The target is histidinol-phosphate transaminase from Clostridium, possibly a single domain of it: MYETTFKELNIEYIKSYVSFIMFKLGEKASELVDFLQRNRIIVKDGKLIGMNGFVRISMGTEEQNRIVIDNIKKFLTHNY

The starting binder is an antibody Fv: VH: EVQLEESGGGLVTPGGSLRLSCAASGYSLSDSVASWVRQTPEKRLEWVAFISLFSIIISYPDTVKGRFTISRDDAKNTLYLQMSSLQSEDTAMYYCTRIDYKGSEYWGRGTTLTVSS VL: QAVVTQESALTTSPGETVTLTCRSSTGAITDGYHANWVQEKPDHLFTGLIGATSNRVAGVPVRFSGSLIGGKAALTITGAQTEDEAIYFCALRYYAHSVFGGGTKLTVL

Co-folded model of the target and the binder:
Amino acid sequence: MYETTFKELNIEYIKSYVSFIMFKLGEKASELVDFLQRNRIIVKDGKLIGMNGFVRISMGTEEQNRIVIDNIKKFLTHNY
Amino acid sequence: EVQLEESGGGLVTPGGSLRLSCAASGYSLSDSVASWVRQTPEKRLEWVAFISLFSIIISYPDTVKGRFTISRDDAKNTLYLQMSSLQSEDTAMYYCTRIDYKGSEYWGRGTTLTVSS
Amino acid sequence: QAVVTQESALTTSPGETVTLTCRSSTGAITDGYHANWVQEKPDHLFTGLIGATSNRVAGVPVRFSGSLIGGKAALTITGAQTEDEAIYFCALRYYAHSVFGGGTKLTVL
């Protein structure tokens, strides 16, 4: 789900088959983290783990993952 | 005061290509999502291209998909529309628009494209 | 393929309140959509009035307001003025996709 969406959106990401995915957003990564927090979605700012400009998302249920993807799209399109 | 100024319109024969430019001033384009909208001779408005923050989400209606390409150069504060395989139905006034984080939409003065034999 | 429908024409008088509507062919407009209202005056002057359904653009007179009413987007002009005579378009946006209505010609007599 995430990898398909990131490919469709041309978002750079680190391919992972474990419990999380990392993707690159550059200078706006912390702004996305703050936006997601305001929408009750907790993700890891890569700045806090030596991966500045990245965002780390723990994989959840299919429904949880869909909600996170929708909010990333809202952020990128000013549709909130 | 925010201003958007389109340029590059003109007369093109069917099958031709043209690039439109839109210069933004008074604010940074990098904080906005942007679009191209056209008004046909019949006075109908049609959204023809959209580009998100960081140029990540890009969208077109089926009528122009594959022929039009939107891009942005945030360092130059400029939006572009590359058009190819132009047809008579593409004749319109083309407007550059942007939407800021508050949802406010700003329009340029437009540039005219005429596609005619 | 959603069709966005607006009244083709409305007439009002100075000082009156008038409401323009914007309806989607797919049904009631839900919270996931943003309705944007734009004013067209001669010659080809387009001015954004309302974005994100209810947010007034800076510098737009406070008599203009936007809302959702009965599953439609609405632009309300409270105390219309003669300079409000114009064509008003709505656009319904869902993320990166948008559809414009046909526009409403408002006459102020």

The site lies mainly at the C-terminal end of the target sequence, where a helix bearing Asp70 and Lys73 through Thr77 runs into a tail of His78, Asn79 and Tyr80. Nearby are Leu25, in a loop, and Lys28 and Glu31, on another helix. Binder residues are marked HC (heavy chain) or LC (light chain) and numbered sequentially along each chain, rather than by an antibody scheme. Unmarked residues belong to the target.

At the start, CDR-H2 gathers around Leu76 and Thr77, CDR-H1 forms a salt bridge with Lys28, and the light chain holds the tail and the two helix lysines, Lys73 and Lys74. Every structure and outcome here is a model's prediction, and none comes from an experiment. Each candidate is built on the best design so far and compared with it.

The first candidate is HC Ser52→Tyr / LC Tyr95→Glu. When it is modeled, the complex is strongly destabilized, and no reliable binding arrangement emerges. HC Ser52, in CDR-H2, fits against Leu76, where a tyrosine may lack room. LC Tyr95, in CDR-L3, lies against Lys73, Lys74 and Asn79. Glutamate might seem a natural partner for two lysines, but it gives up the ring that rests on them. Either change could be responsible.

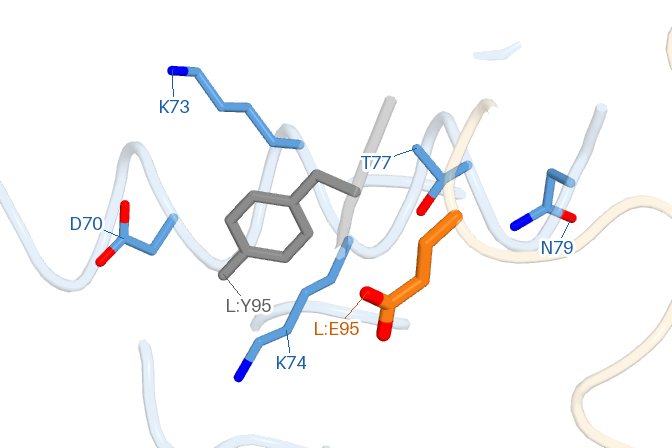
LC Tyr95→Glu near target Lys73, Lys74 and Asn79, with the old side chain in gray, the new one in orange and target residues in blue. The close-ups each come from a single predicted structure, whose polar contacts are dashed; the text follows the consensus of the predictions, so the two can differ.

Next comes HC Phe50→Tyr / HC Leu53→Ile, and predicted binding worsens sharply, again without a dependable structure. Both changes are in CDR-H2 and look conservative. However, the first adds a hydroxyl to a ring that touches Thr77. The second moves a branch next to the backbone, just where HC Leu53 makes a main-chain hydrogen bond with Leu76. A close fit could be upset by either.

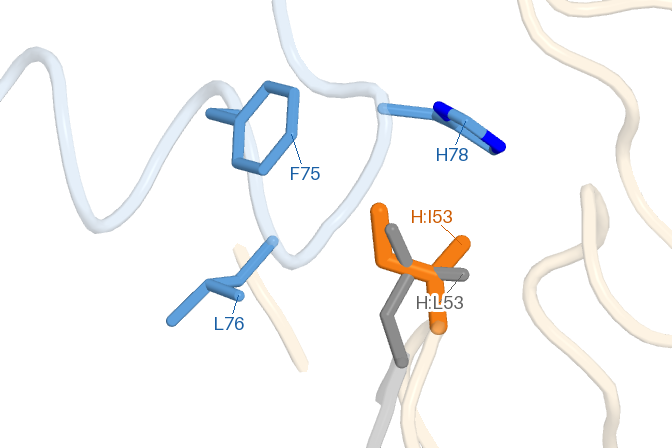
HC Leu53→Ile beside target Phe75, Leu76 and His78.

What LC Gly32→Glu produces is essentially unaltered predicted binding. This CDR-L1 residue hydrogen-bonds to Asn79 through its backbone, and glutamate keeps that bond while adding no contact. A residue that works through its main chain can often accept a new side chain. With nothing gained, the glycine stays.

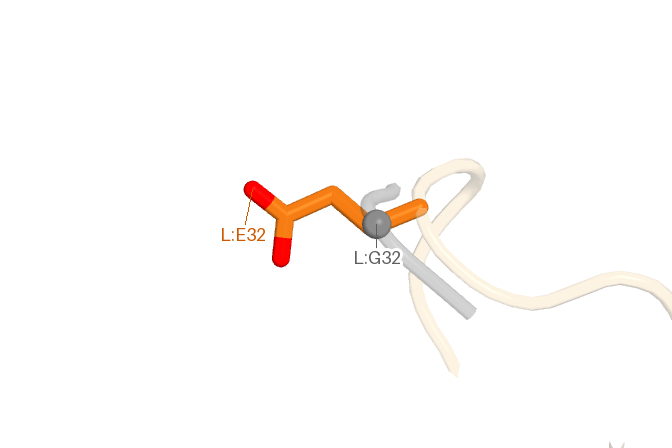
LC Gly32→Glu, with no target residue near enough to be drawn.

When HC Phe54→Tyr / LC Arg93→Leu is modeled, the complex is greatly destabilized and cannot be placed with confidence. HC Phe54, in CDR-H2, leans on Leu25 and Lys28. LC Arg93, in CDR-L3, hydrogen-bonds to the backbone of Thr77 and His78. Arginine suits the exposed carbonyls at the end of a helix, and leucine's side chain cannot bond to them. That is a plausible cause, though the tyrosine may contribute.

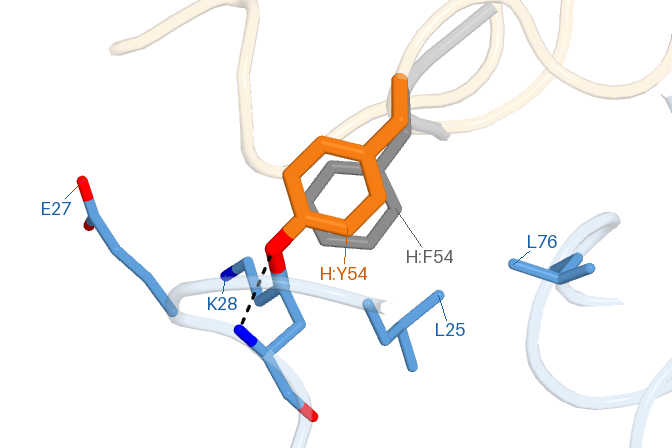
HC Phe54→Tyr among target Leu25, Glu27, Lys28 and Leu76.

For HC Ser52→Tyr / LC His34→Trp, the prediction is that binding worsens greatly, with no trustworthy complex to inspect. Both changes add bulk, one against Leu76 and the other where LC His34, in CDR-L1, meets Asn79 and Tyr80. HC Tyr52 has now appeared in two such losses, which suggests a cramped position, but it has had a companion change each time.

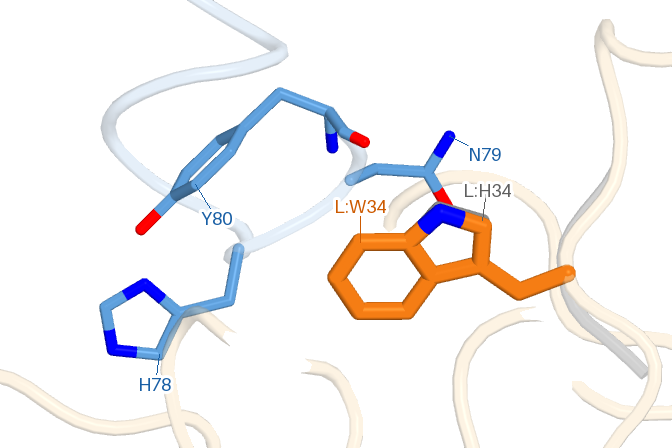
LC His34→Trp, laid onto the earlier design's pose, near target His78, Asn79 and Tyr80.

HC Phe54→Val produces much tighter predicted binding. The phenylalanine touches Leu25 and Lys28, whereas valine keeps only Lys28, and HC Asp31 now sits close to the like charge of Glu31. These contacts do not explain the gain. Perhaps the smaller side chain lets CDR-H2 settle more comfortably: in this model HC Leu53 also reaches Phe75, and HC Ile56 reaches Leu25. This becomes the best design so far, and HC Val54 is carried forward.

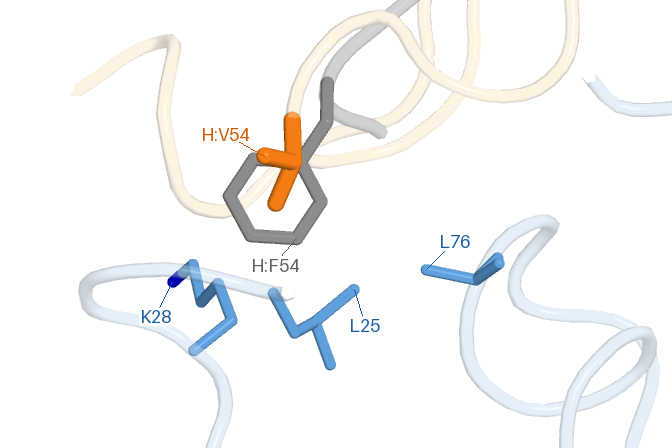
HC Phe54→Val near target Leu25, Lys28 and Leu76.

Modeling HC Asp31→Phe / LC Tyr95→Trp gives a strongly destabilized complex. In CDR-H1, phenylalanine keeps the backbone hydrogen bond to His78 and removes the awkward approach to Glu31, but it forfeits the salt bridge with Lys28. LC Trp95 covers Asp70, Lys73 and Lys74 and keeps the backbone bond to Asn79, though it no longer packs against that residue. The lost salt bridge is a likely cost, but its share is unknown.

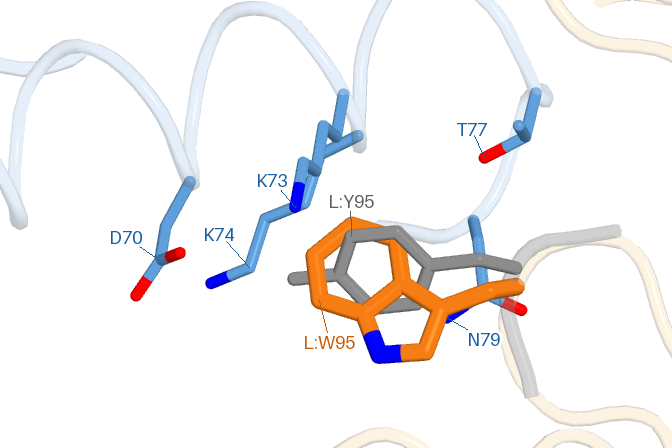
LC Tyr95→Trp near target Asp70, Lys73, Lys74 and Asn79.

With HC Ile56→Asp, predicted binding falls steeply, and the model finds no convincing arrangement. This CDR-H2 isoleucine sits on a hydrophobic patch formed by Ile11, Leu25 and Leu76. Aspartate would have to shed water there without a compensating partner, which probably accounts for the loss.

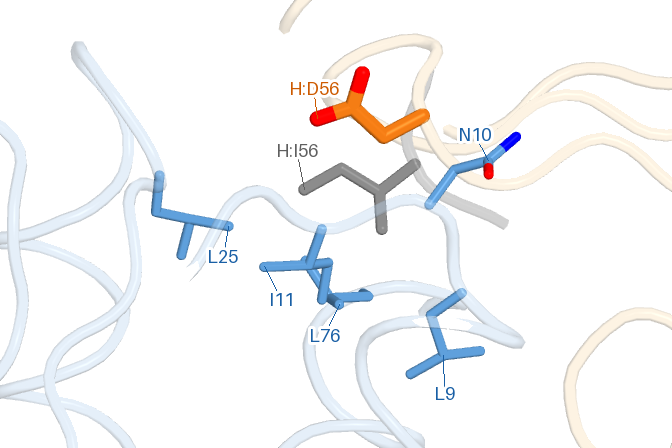
HC Ile56→Asp by target Leu9, Ile11, Leu25 and Leu76.

What HC Val33→Phe produces is far weaker predicted binding, also with no reliable structure. The valine, in CDR-H1, fits against Thr77 and His78 in the middle of the site. Since both side chains are hydrophobic, size and shape are the likely problem: the ring may hold the target away from the surrounding loops.

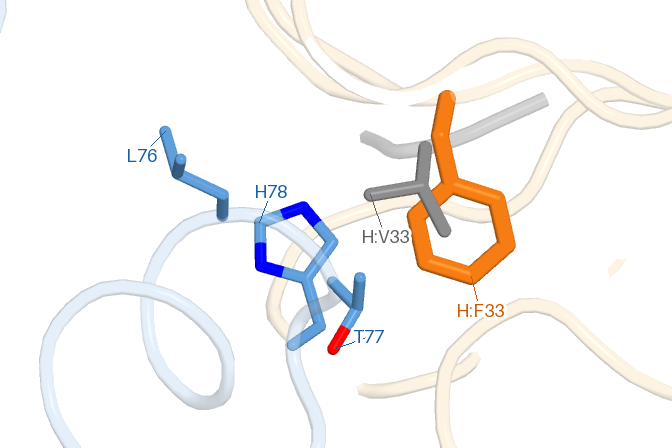
HC Val33→Phe against target Leu76, Thr77 and His78.

When HC Ile56→Thr is modeled, the complex is heavily destabilized. Threonine keeps the contact with Ile11 but loses Leu25 and Leu76, and LC His34 loses a hydrogen bond to the Tyr80 backbone. Threonine is uncharged and branched like isoleucine, so charge alone cannot explain both results at this position. The patch appears to need a sufficiently large nonpolar side chain.

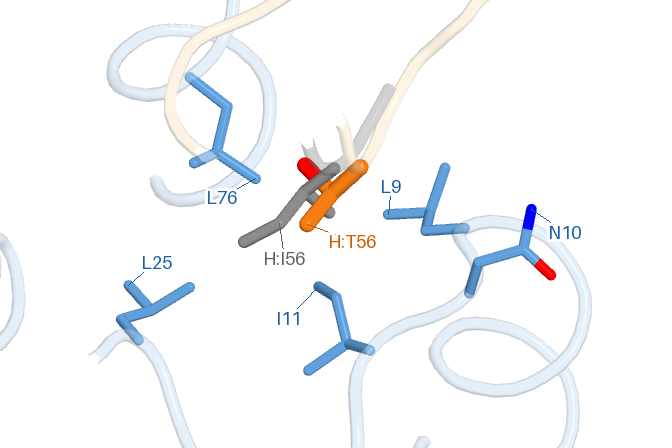
HC Ile56→Thr near target Ile11, Leu25 and Leu76.

The next candidate is HC Tyr101→Leu / LC Tyr95→Ser, and binding is predicted to worsen greatly. In CDR-H3, leucine trades a backbone hydrogen bond with Tyr80 for packing against His78. LC Ser95 only grazes Thr77 and Asn79, giving up both lysines and the backbone bond to Asn79. Losing that broad aromatic contact seems the larger cost, although the two changes are not separated.

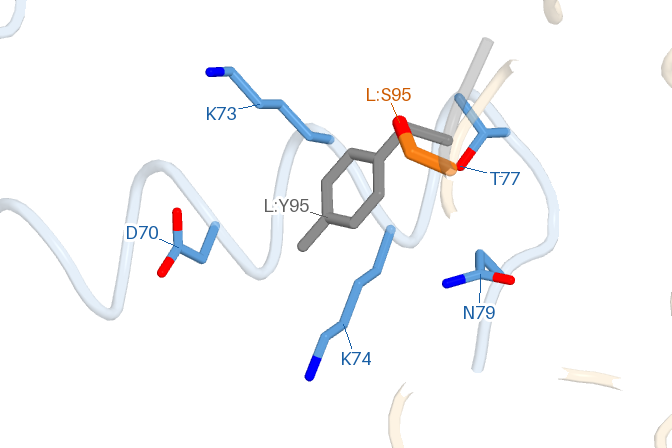
LC Tyr95→Ser near target Lys73, Lys74, Thr77 and Asn79.

HC Tyr101→Ile / LC Tyr95→Trp produces weaker predicted binding. HC Ile101 rests against His78 and Tyr80 but lacks the backbone bond to Tyr80. LC Trp95 still covers Lys73 and Lys74, yet loses both the packing and the hydrogen bond with Asn79. The decline is smaller than in the preceding candidate, consistent with a ring being useful here, though the residue at HC 101 differs too.

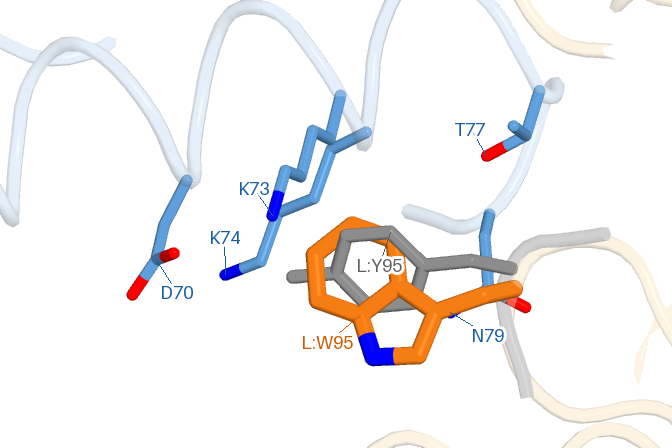
LC Tyr95→Trp beside target Lys73, Lys74 and Asn79.

When HC Leu53→Gln / HC Asp100→Glu is modeled, the complex is destabilized. Glutamine keeps the main-chain bond with Leu76 and the His78 contact, and adds hydrogen bonds to Lys28 and the Phe75 backbone. It gives up packing against Phe75 and Leu76. HC 100, in CDR-H3, only brushes His78 before and after. The likeliest reading is that the new polar bonds do not repay the lost hydrophobic contact.

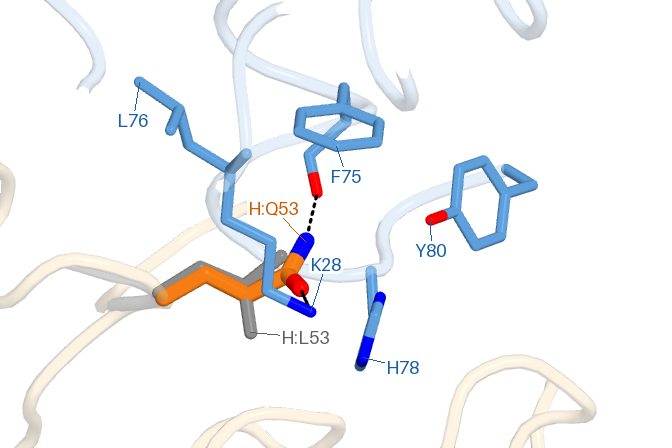
HC Leu53→Gln among target Lys28, Phe75, Leu76 and His78.

For HC Ser30→Arg / HC Tyr101→Phe, predicted binding holds about level. In CDR-H1, the serine hardly reaches Lys28, while arginine forms a salt bridge with Glu27. HC Phe101 loses the backbone bond to Tyr80 and only skims His78 and Tyr80. The effects may cancel, or both may be small, as is common for peripheral contacts. Neither change is kept.

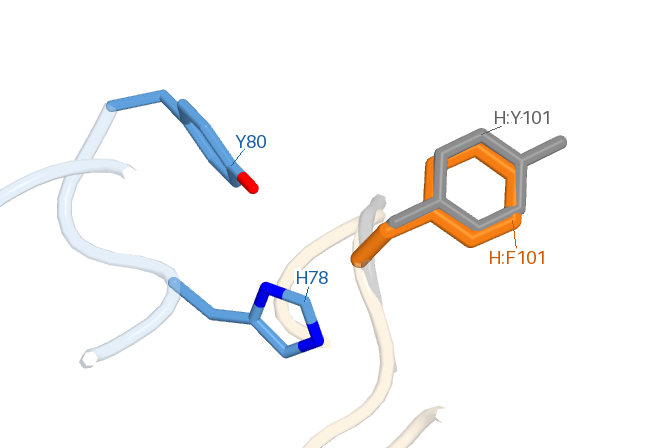
HC Tyr101→Phe near target His78 and Tyr80.

What HC Val54→Tyr / LC His34→Thr produces is weaker predicted binding. The tyrosine packs against Leu25 and Lys28 and hydrogen-bonds to the backbone of Leu25, Glu27 and Lys28. LC Thr34 touches Asn79 and Tyr80, bonding to Asn79 instead of the Tyr80 backbone. Meanwhile, LC Arg93 takes over contacts with Asn79 that LC Tyr95 loses. Added hydrogen bonds evidently do not guarantee improvement. The result fits a preference for a small residue at HC 54, but the light-chain rearrangement could also matter.

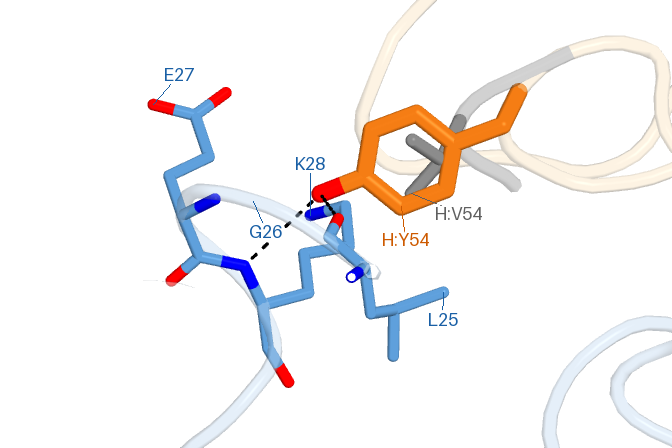
HC Val54→Tyr alongside target Leu25, Gly26, Glu27 and Lys28.

When HC Leu53→Ser / LC His34→Asp is modeled, the complex is severely destabilized and its arrangement becomes uncertain. Serine is too short to replace leucine's contacts with Phe75, Leu76 and His78. Aspartate puts a negative charge beside Asn79 and Tyr80, where it cannot donate histidine's hydrogen bond to the backbone. Either change, or both, may be at fault.

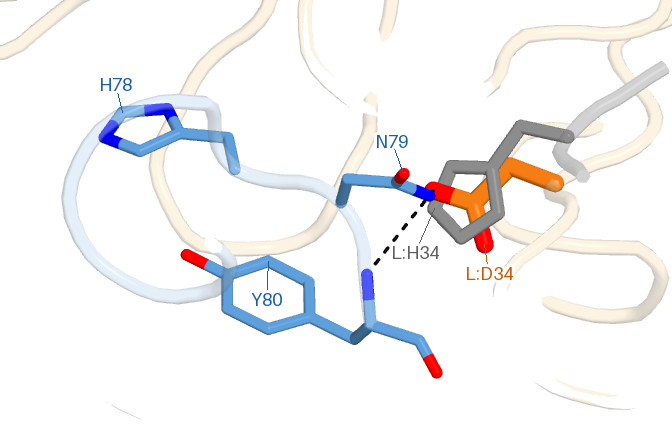
LC His34→Asp near target His78, Asn79 and Tyr80.

With HC Tyr101→Asp / LC His34→Leu, predicted binding improves. HC Asp101 makes only glancing contact with His78 and Tyr80. LC Leu34 packs against both Asn79 and Tyr80, and both changes give up hydrogen bonds to Tyr80. Elsewhere, LC Tyr95 gains contact with Asp70, and HC Ser30 gains a backbone bond to Lys28, though that bond also appears in several poorer candidates. A better nonpolar fit against the tail is a reasonable explanation, but neither change is tested alone. Both are kept.

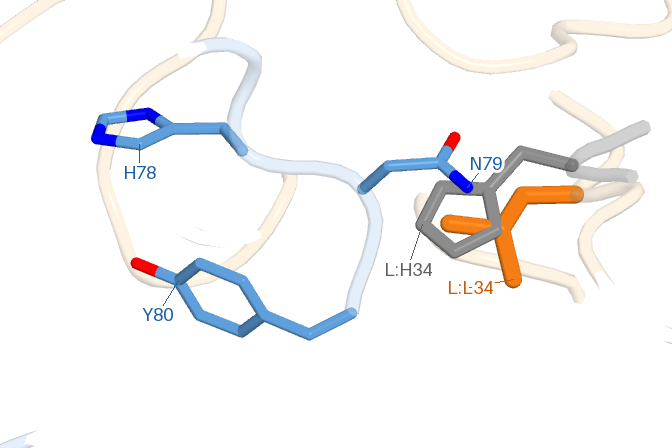
LC His34→Leu beside target His78, Asn79 and Tyr80.

This last candidate is the best overall. It carries HC Phe54→Val / HC Tyr101→Asp / LC His34→Leu, has a confidently modeled interface, and is predicted to bind far better than the starting design: VH: EVQLEESGGGLVTPGGSLRLSCAASGYSLSDSVASWVRQTPEKRLEWVAFISLVSIIISYPDTVKGRFTISRDDAKNTLYLQMSSLQSEDTAMYYCTRIDDKGSEYWGRGTTLTVSS VL: QAVVTQESALTTSPGETVTLTCRSSTGAITDGYLANWVQEKPDHLFTGLIGATSNRVAGVPVRFSGSLIGGKAALTITGAQTEDEAIYFCALRYYAHSVFGGGTKLTVL

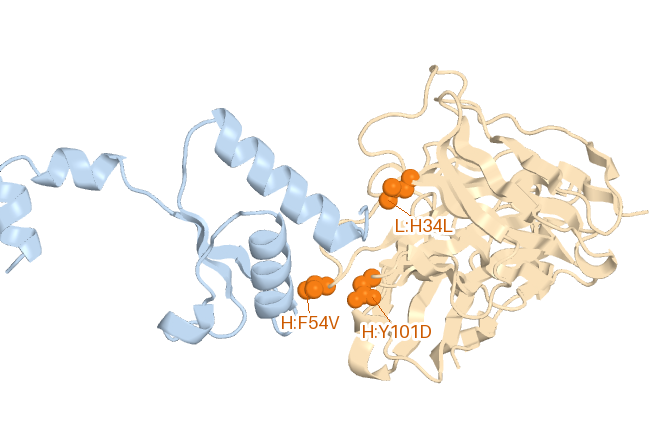
The final complex, with the target in pale blue, the binder in pale orange and side chains that differ from the start as orange spheres.

The predictions favor a close, largely nonpolar fit around Phe75 through His78, supplied by HC Val33, Phe50, Leu53, Ile56 and Ile57, with little HC Ser52 among them. Single changes give the firmest guidance: HC 33 prefers compact valine to phenylalanine, HC 54 does much better with valine than phenylalanine, and HC 56 needs a hydrophobic side chain such as isoleucine.

Paired changes suggest the rest. The favored design keeps the acidic HC Asp31 for Lys28, the donor LC Arg93 for the backbone of Thr77 and His78, and the ring of LC Tyr95 across Asp70, Lys73, Lys74 and Asn79. Along the tail, it combines LC Leu34 with HC Asp101, while the backbones of HC Ile99, HC Asp100 and LC Gly32 bond to His78 and Asn79. LC 32 tolerates glutamate, and HC 30 and HC 101 also appear to allow some variety.

What the predictions discourage is extra bulk at HC 33 and probably HC 52, polar replacements at HC 56 and probably HC 53, and trading hydrophobic fit for additional hydrogen bonds.